Mutating a minibinder against a bacterial nucleotidyl transferase domain protein

The target, a bacterial polymerase nucleotidyl transferase domain-containing protein: METPQDIERKLKAVKSYLQDEFGVEQIGYFGSFANGNYRDDSDLDVLVAFRRKIGWKFFDLKDYLESAIGRKVDLVTEGSLRKQWKQAILQQVKYV

The starting minibinder, 63 residues long: QDRLIKIYLNLVGGDYEFVMSYEELLQKKDRLQRLIDKYDNKNSYMYQNIKRLYDKLVEVLSQ

Here is the predicted structure of the unmutated complex.
């Protein structure tokens, strides 16, 4: 079973590529992997910040992350977080 | 025959103005459709974003 440390290692390994190809400024995870309640079939909840607009490449980024991590990724930005959950998520997120 | 369509979309926290052909929009819609068909978790941010965009493309293409 993959651990949060395995997730962190994989994200760190690709971070330079994400910055160069997708304009990623910051990346972190939250949800089950951040609070320790993950399962073998848990999706990875990923929060990203961009230094530039990337348009439709957002879906290419999702596909790339899923391939690199080996599980489904729920990819979001701070601006798209639901208002009632935003502060809790931002307090929980683990940046890599 | 070579008609270009102007469309305004919110793509994950960013507002975009796109100018695309009918065929290009149809290809984007078909990609979103395939993603929708694969999703188990309809409460995910990705699903809700994909569904919203899909519905917008269907609306635009029906004109």
């Amino acid at each position: 079973m993959e651990t949060p440390q395995d997730i962190e290692r994989k994200l760190k390994a690709v971070k330079s590529y994400l910055q160069d190809e997708f304009g990623v400024e910051q990346i972190g995870y939250f949800g089950s992997f951040a609070n320790g309640n993950y399962r073998d079939d848990s999706d990875l909840d990923v929060l990203v910040a961009f230094r530039r607009k990337i348009g439709w490449k957002f879906f290419d980024l999702k596909d790339y992350l899923e391939s690199a991590i080996g599980r489904k990724v729920d990819l979001v930005t701070e601006g798209s977080l639901r208002k009632q959950w935003k502060q809790a998520i931002l307090q929980q997120v683990k940046y890599v | 025959q070579d008609r270009l369509i102007k469309i305004y979309l919110n793509l994950v926290g960013g507002d975009y103005e796109f100018v695309m052909s009918y065929e290009e929009l149809l290809q984007k819609k078909d990609r979103l459709q395939r993603l929708i068909d694969k999703y188990d978790n309809k409460n995910s941010y990705m699903y809700q974003n994909i569904k919203r965009l899909y519905d917008k493309l269907v609306e635009v293409l029906s004109q």

The site centred on a target helix bearing Trp56, Phe58 and Phe59, followed by the charged Asp60, Lys62 and Asp63. Binder strands and helices gathered around the aromatic rings, while binder Tyr45 and Met46 made backbone hydrogen bonds to Asp74 on a target strand. Nothing was measured; all structures and outcomes were computed predictions. Each step mutated the incumbent, the best design so far.

The first step, p.Gly14Val with p.Phe18Tyr and p.Lys28Arg, was predicted to impair binding. Binder Phe18, on the second strand, and Lys28, on the first helix, had rested against target Trp56, while Gly14 had no stable partner. The variant could not be placed reliably, so no new contacts explained the loss.

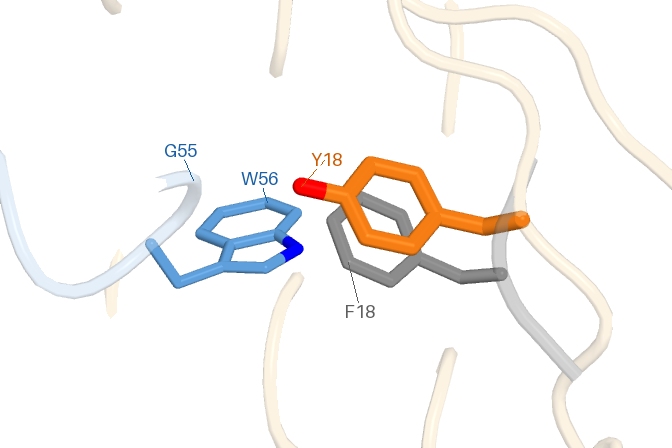
The p.Phe18Tyr mutation, with the old side chain gray, the new one orange, and target Gly55 and Trp56 blue. Each close-up shows one of several predicted models, with close polar atoms joined by dashes; the discussion ignores those that don't recur across predictions.

Predicted affinity after p.Lys28Leu, p.Tyr45Val and p.Leu57Pro stood far below that of the incumbent. No trustworthy pose emerged. The binder's loop residue Tyr45 had spread across target Asp74, Val76, Leu81 and Arg82, a surface valine could hardly cover. Proline, lacking a backbone amide hydrogen, may also have disturbed the binder's second helix.

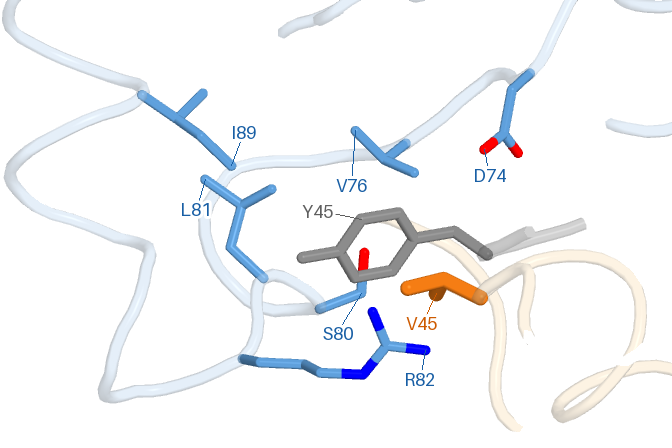
The p.Tyr45Val mutation, laid onto the earlier pose, beside target Asp74, Val76, Leu81 and Arg82.

For the p.Leu11Ile, p.Val12Ala and p.Met20Glu variant, modelled affinity rose sharply, making it the incumbent. On the first strand, Ile11 kept leucine's contacts with target Gly55 and Trp56 and added Phe58 and Phe59. Ala12 retained target Phe58 and the backbone bond to Thr77, and Glu20 hydrogen-bonded to target Trp56, which methionine had only grazed. Fuller burial of the aromatic patch plausibly helped, though no mutation was tested alone.

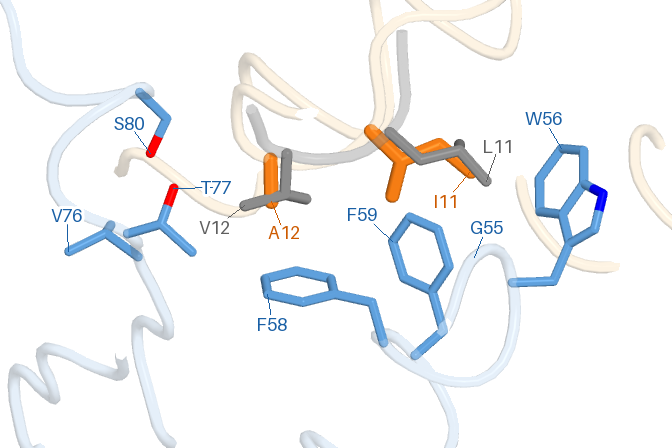
Mutations p.Leu11Ile and p.Val12Ala beside target Trp56, Phe58, Phe59 and Thr77.

Against the target, the p.Glu20Tyr, p.Asp40Glu and p.Leu57Ala form was predicted to perform about on a par with the incumbent, which stayed. Tyr20 preserved the hydrogen bond to target Trp56. Binder positions 40 and 31 lost salt bridges to target Lys72 and Asp63, respectively, perhaps offset by binder Leu32 and Leu53 settling against the tryptophan.

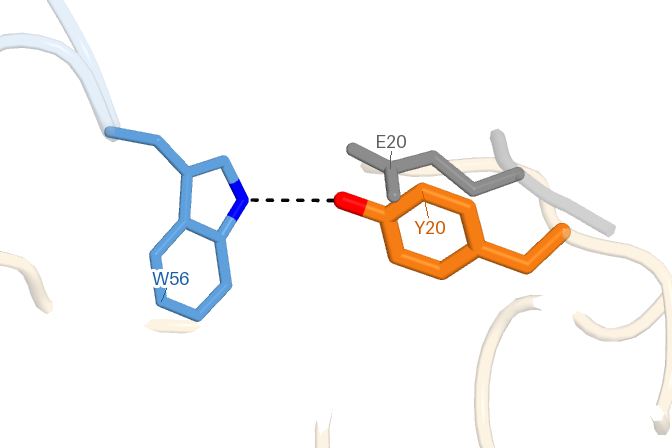
The p.Glu20Tyr mutation beside target Trp56.

Together, p.Phe18Tyr, p.Glu24Leu and p.Met46Thr were expected to weaken binding. On the second helix, Thr46 gave up methionine's packing against target Phe58, Phe59 and Leu75 for new hydrogen bonds to Asp74 and the Leu75 backbone. Position 18 still touched target Trp56 and position 24 stayed out of contact, but binder Glu20 lost its hydrogen bond. The polar gains may not have covered these losses.

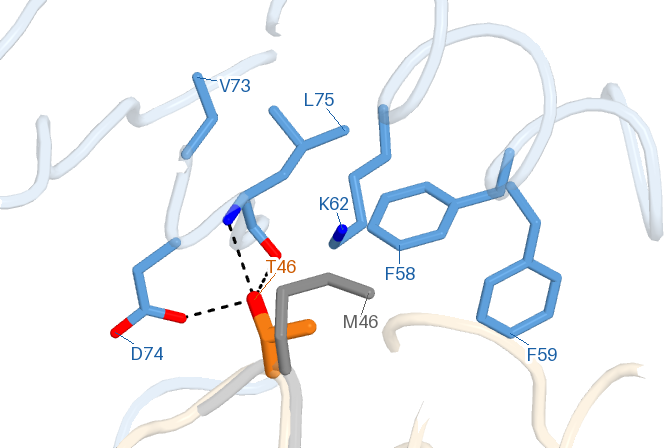
The p.Met46Thr mutation among target Phe58, Phe59, Asp74 and Leu75.

Computed affinity after p.Glu20Val, p.Leu32Phe and p.Met46Thr stood roughly level with that of the incumbent, which was retained. Thr46 made much the same trade, and Val20 could not hydrogen-bond to target Trp56. On the first helix, however, Phe32 reached target Trp56 as well as leucine's partner Phe59, which may have compensated.

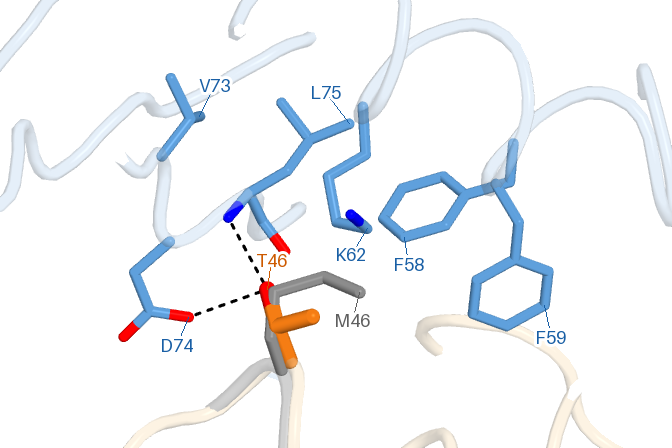
The p.Met46Thr mutation near target Phe59, Lys62, Asp74 and Leu75.

For the p.Ala12Val, p.Gly13Ser and p.Lys28Gln variant, predicted affinity fell steeply. Binder Ala12 had sat against target Phe58, Gly13 had skimmed target Thr77, Gly79 and Ser80, and Lys28 had leaned on target Trp56. Enlarging adjacent loop residues might have crowded the fit, but the new pose was too uncertain to tell.

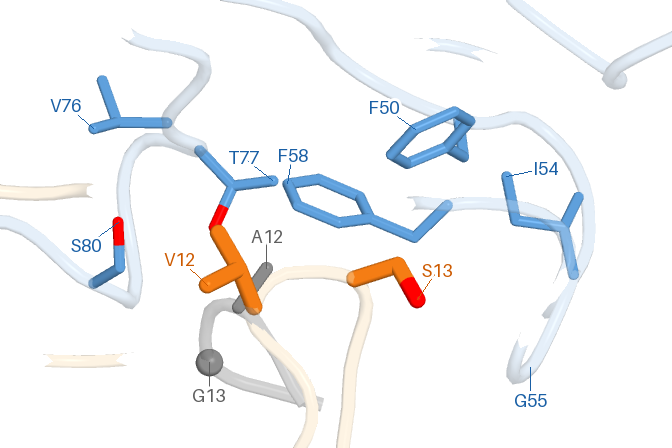
Mutations p.Ala12Val and p.Gly13Ser near target Phe58, Thr77 and Ser80.

The p.Ile11Leu, p.Ala12Phe and p.Lys28Gln form was predicted to perform far worse than the incumbent. Leu11 lost target Phe58 and Phe59, suggesting that isoleucine's branching suited this spot. Bulky Phe12 reached both rings and target Ser80, and Gln28 stayed against target Trp56, so merely touching the aromatic residues was apparently insufficient.

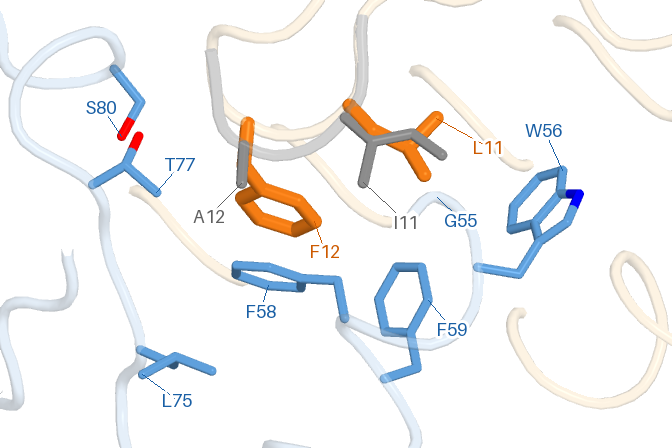
Mutations p.Ala12Phe and p.Ile11Leu beside target Trp56, Phe58, Phe59 and Ser80.

Combining p.Leu32Trp, p.Tyr45Phe and p.Gln48Trp severely impaired modelled binding. Trp32 added contact with target Trp56, but the hydrogen bonds from binder Tyr45 and Gln48 to target Arg82 disappeared. Phenylalanine lacks tyrosine's hydroxyl, and Trp48 found no lasting partner. Binder Arg31 also left target Phe59, possibly displaced by its larger neighbour.

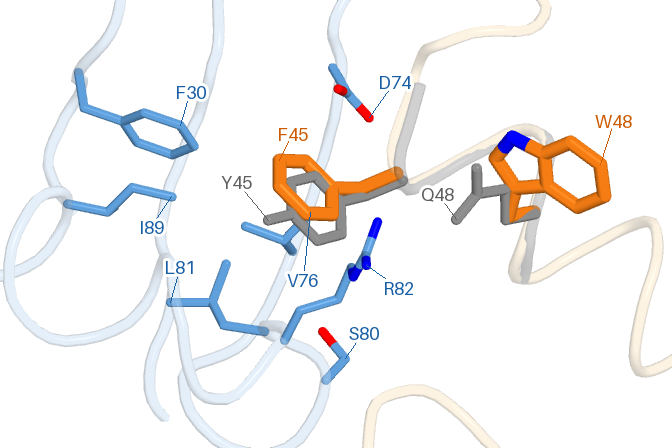
Mutations p.Tyr45Phe and p.Gln48Trp near target Asp74, Val76, Leu81 and Arg82.

Expected affinity after p.Phe18Tyr and p.Lys28Arg stood above that of the incumbent, and both were carried forward. The ring at position 18 moved from target Trp56 to Lys53 and Gly55, while Arg28, whose flat cationic group suits aromatic faces, stayed on the tryptophan. Binder Leu32 joined it, although Ala12, Asp15 and Tyr16 lost hydrogen bonds. This cast suspicion on p.Gly14Val in the first step, albeit in a different background.

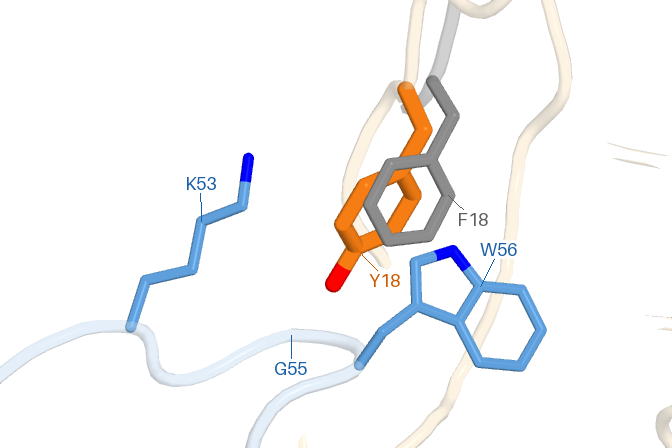
The p.Phe18Tyr mutation beside target Lys53, Gly55 and Trp56.

For the p.Asp40Thr and p.Met46Ser variant, modelled affinity dropped a long way. Ser46 added a hydrogen bond to target Asp74 but surrendered methionine's packing against Phe58, Phe59, Lys62 and Leu75. Position 40 only brushed target Lys72 before and after. Binder Tyr18 and Glu20 also lost contacts, so the cost could not be assigned to serine alone.

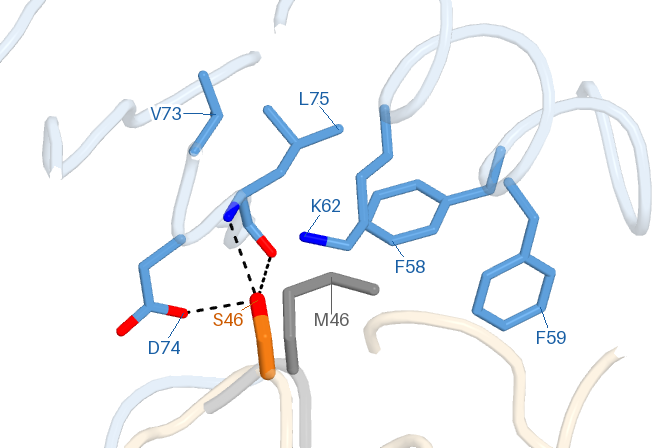
The p.Met46Ser mutation among target Phe58, Phe59, Lys62 and Asp74.

Against the target, the p.Glu17Gln, p.Leu32Gly and p.Gln48Glu form was computed to perform worse than the incumbent. Glu48 turned a hydrogen bond with target Arg82 into a salt bridge, and position 17 lost only a faint touch on target Lys53. Gly32 seemed the likelier liability, since it abandoned target Trp56 and Phe59, and glycine tends to destabilize helices.

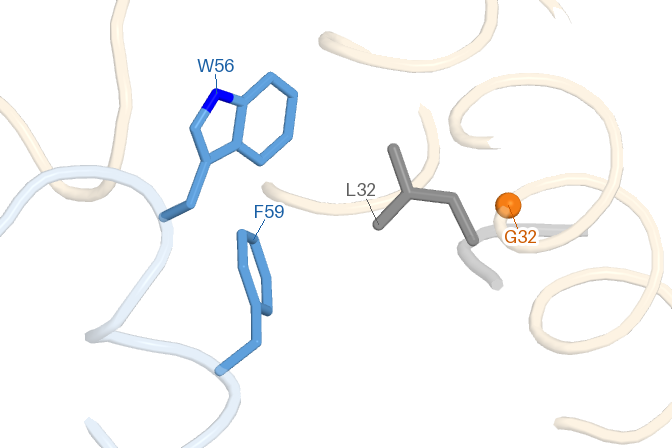
The p.Leu32Gly mutation beside target Trp56 and Phe59.

The step combining p.Leu9Val, p.Arg31His and p.Met46Ser was predicted to improve binding, and its product became the incumbent. Val9 remained on target Trp56. His31 replaced arginine's salt bridges with packing against target Asp60 and a hydrogen bond to Asp63, while keeping Phe59. Ser46 again traded packing for a hydrogen bond to target Asp74, and binder Ala12, Asp15 and Tyr16 recovered their hydrogen bonds. Given its earlier showing, serine's value apparently depended on the accompanying mutations.

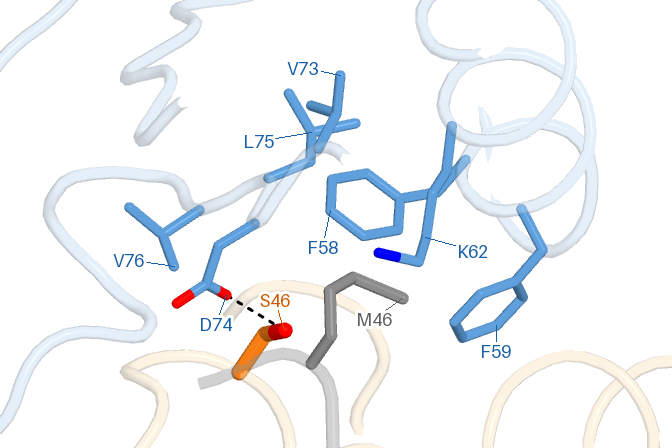
The p.Met46Ser mutation near target Phe58, Asp74, Leu75 and Val76.

Predicted affinity after p.Gly14Val, p.Leu35Met and p.Asn49Val lay far below that of the incumbent. Val14 gained target Lys53, and Met35 kept leucine's partners, target Phe59 and Lys62. Val49 exchanged a hydrogen bond to the target's Ser80 backbone for contact with Phe59. Binder Asp15 also lost its backbone bond and Lys38 its salt bridge to target Glu66, so polar losses may have outweighed the added packing.

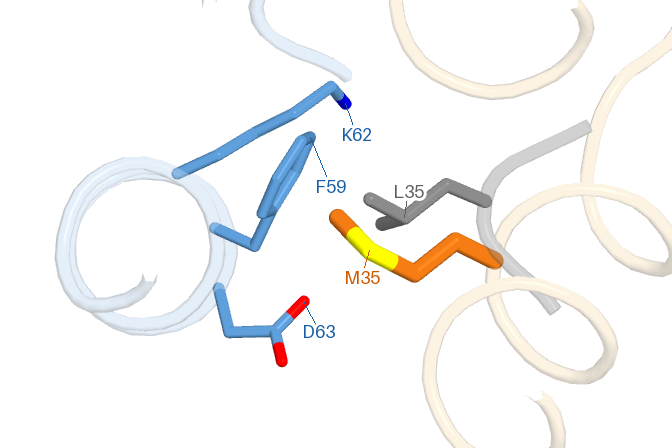
The p.Leu35Met mutation beside target Phe59, Lys62 and Asp63.

For the p.Tyr16Thr, p.Tyr45Phe and p.Gln48Ser variant, computed affinity fell heavily. Binder Tyr16 had covered target Lys53 and Gly55 and bonded to the latter's backbone; Thr16 managed only a hydrogen bond to Lys53. Phe45 kept tyrosine's contacts, and position 48 had none either way, which pointed tentatively to the missing ring at 16.

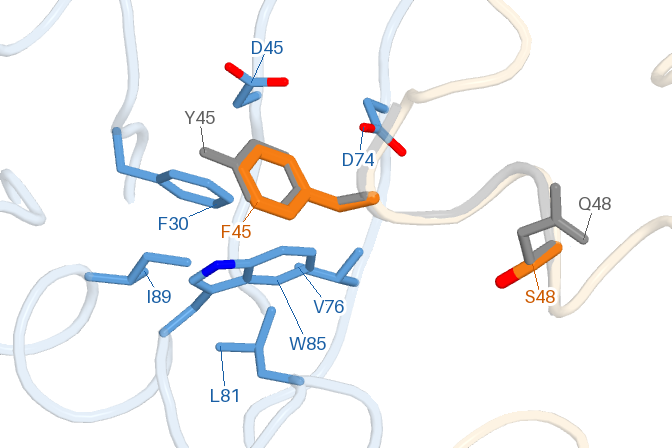
Mutations p.Tyr45Phe and p.Gln48Ser near target Phe30, Asp45, Asp74, Trp85 and Ile89.

The p.Tyr39Ala, p.Ser46Ile and p.Asn49Ser form was expected to perform far worse than the incumbent. Ile46 touched target Phe58 but forfeited serine's bonds to Asp74, while positions 39 and 49 lost hydrogen bonds to target Lys62 and Ser80, respectively. Binder Tyr45 also lost target Phe30, Asp45 and its backbone bond to Asp74, suggesting that this edge of the interface had loosened.

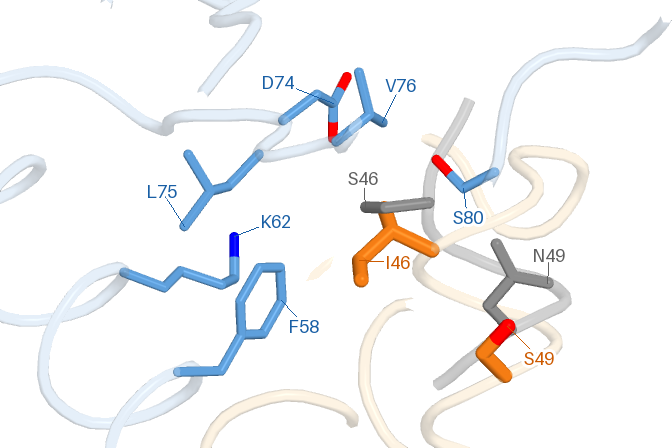
Mutations p.Ser46Ile and p.Asn49Ser near target Phe58, Asp74 and Ser80.

The best design overall came from the thirteenth step: QDRLIKIYVNIAGGDYEYVESYEELLQRKDHLQRLIDKYDNKNSYSYQNIKRLYDKLVEVLSQ

It carried p.Leu9Val, p.Leu11Ile, p.Val12Ala, p.Phe18Tyr, p.Met20Glu, p.Lys28Arg, p.Arg31His and p.Met46Ser. Its interface was confidently modelled, and it was predicted to bind far better than the starting design.

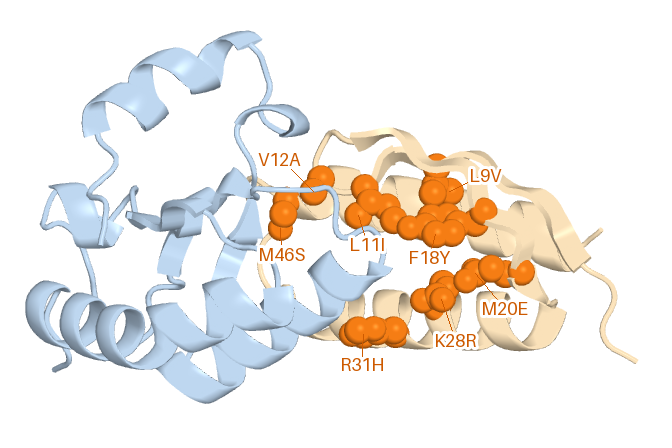
The final complex, with the target pale blue, the binder pale orange, and side chains differing from the start as orange spheres.

The predictions favored a binder that enclosed target Trp56, Phe58 and Phe59 in well-fitted hydrophobic side chains: isoleucine at binder position 11 beside a small Ala12, supported by Val9, Leu32, Leu35, Ile50 and Leu53. Around that core, they favored Tyr16 over target Lys53 and Gly55, Tyr18 and Arg28 together at target Trp56, and a polar residue at 31 facing target Asp63.

They also favored keeping backbone bonds from binder positions 45 and 46 to target Asp74, with tyrosine at 45 and, depending on context, methionine or serine at 46, flanked by the hydrogen-bonding Tyr39 and Asn49. Designs fared worse when they replaced binder Tyr16 or Tyr45, enlarged positions 12 to 14, or put glycine or proline into a helix. Because mutations always came in groups, each of these preferences remained an inference.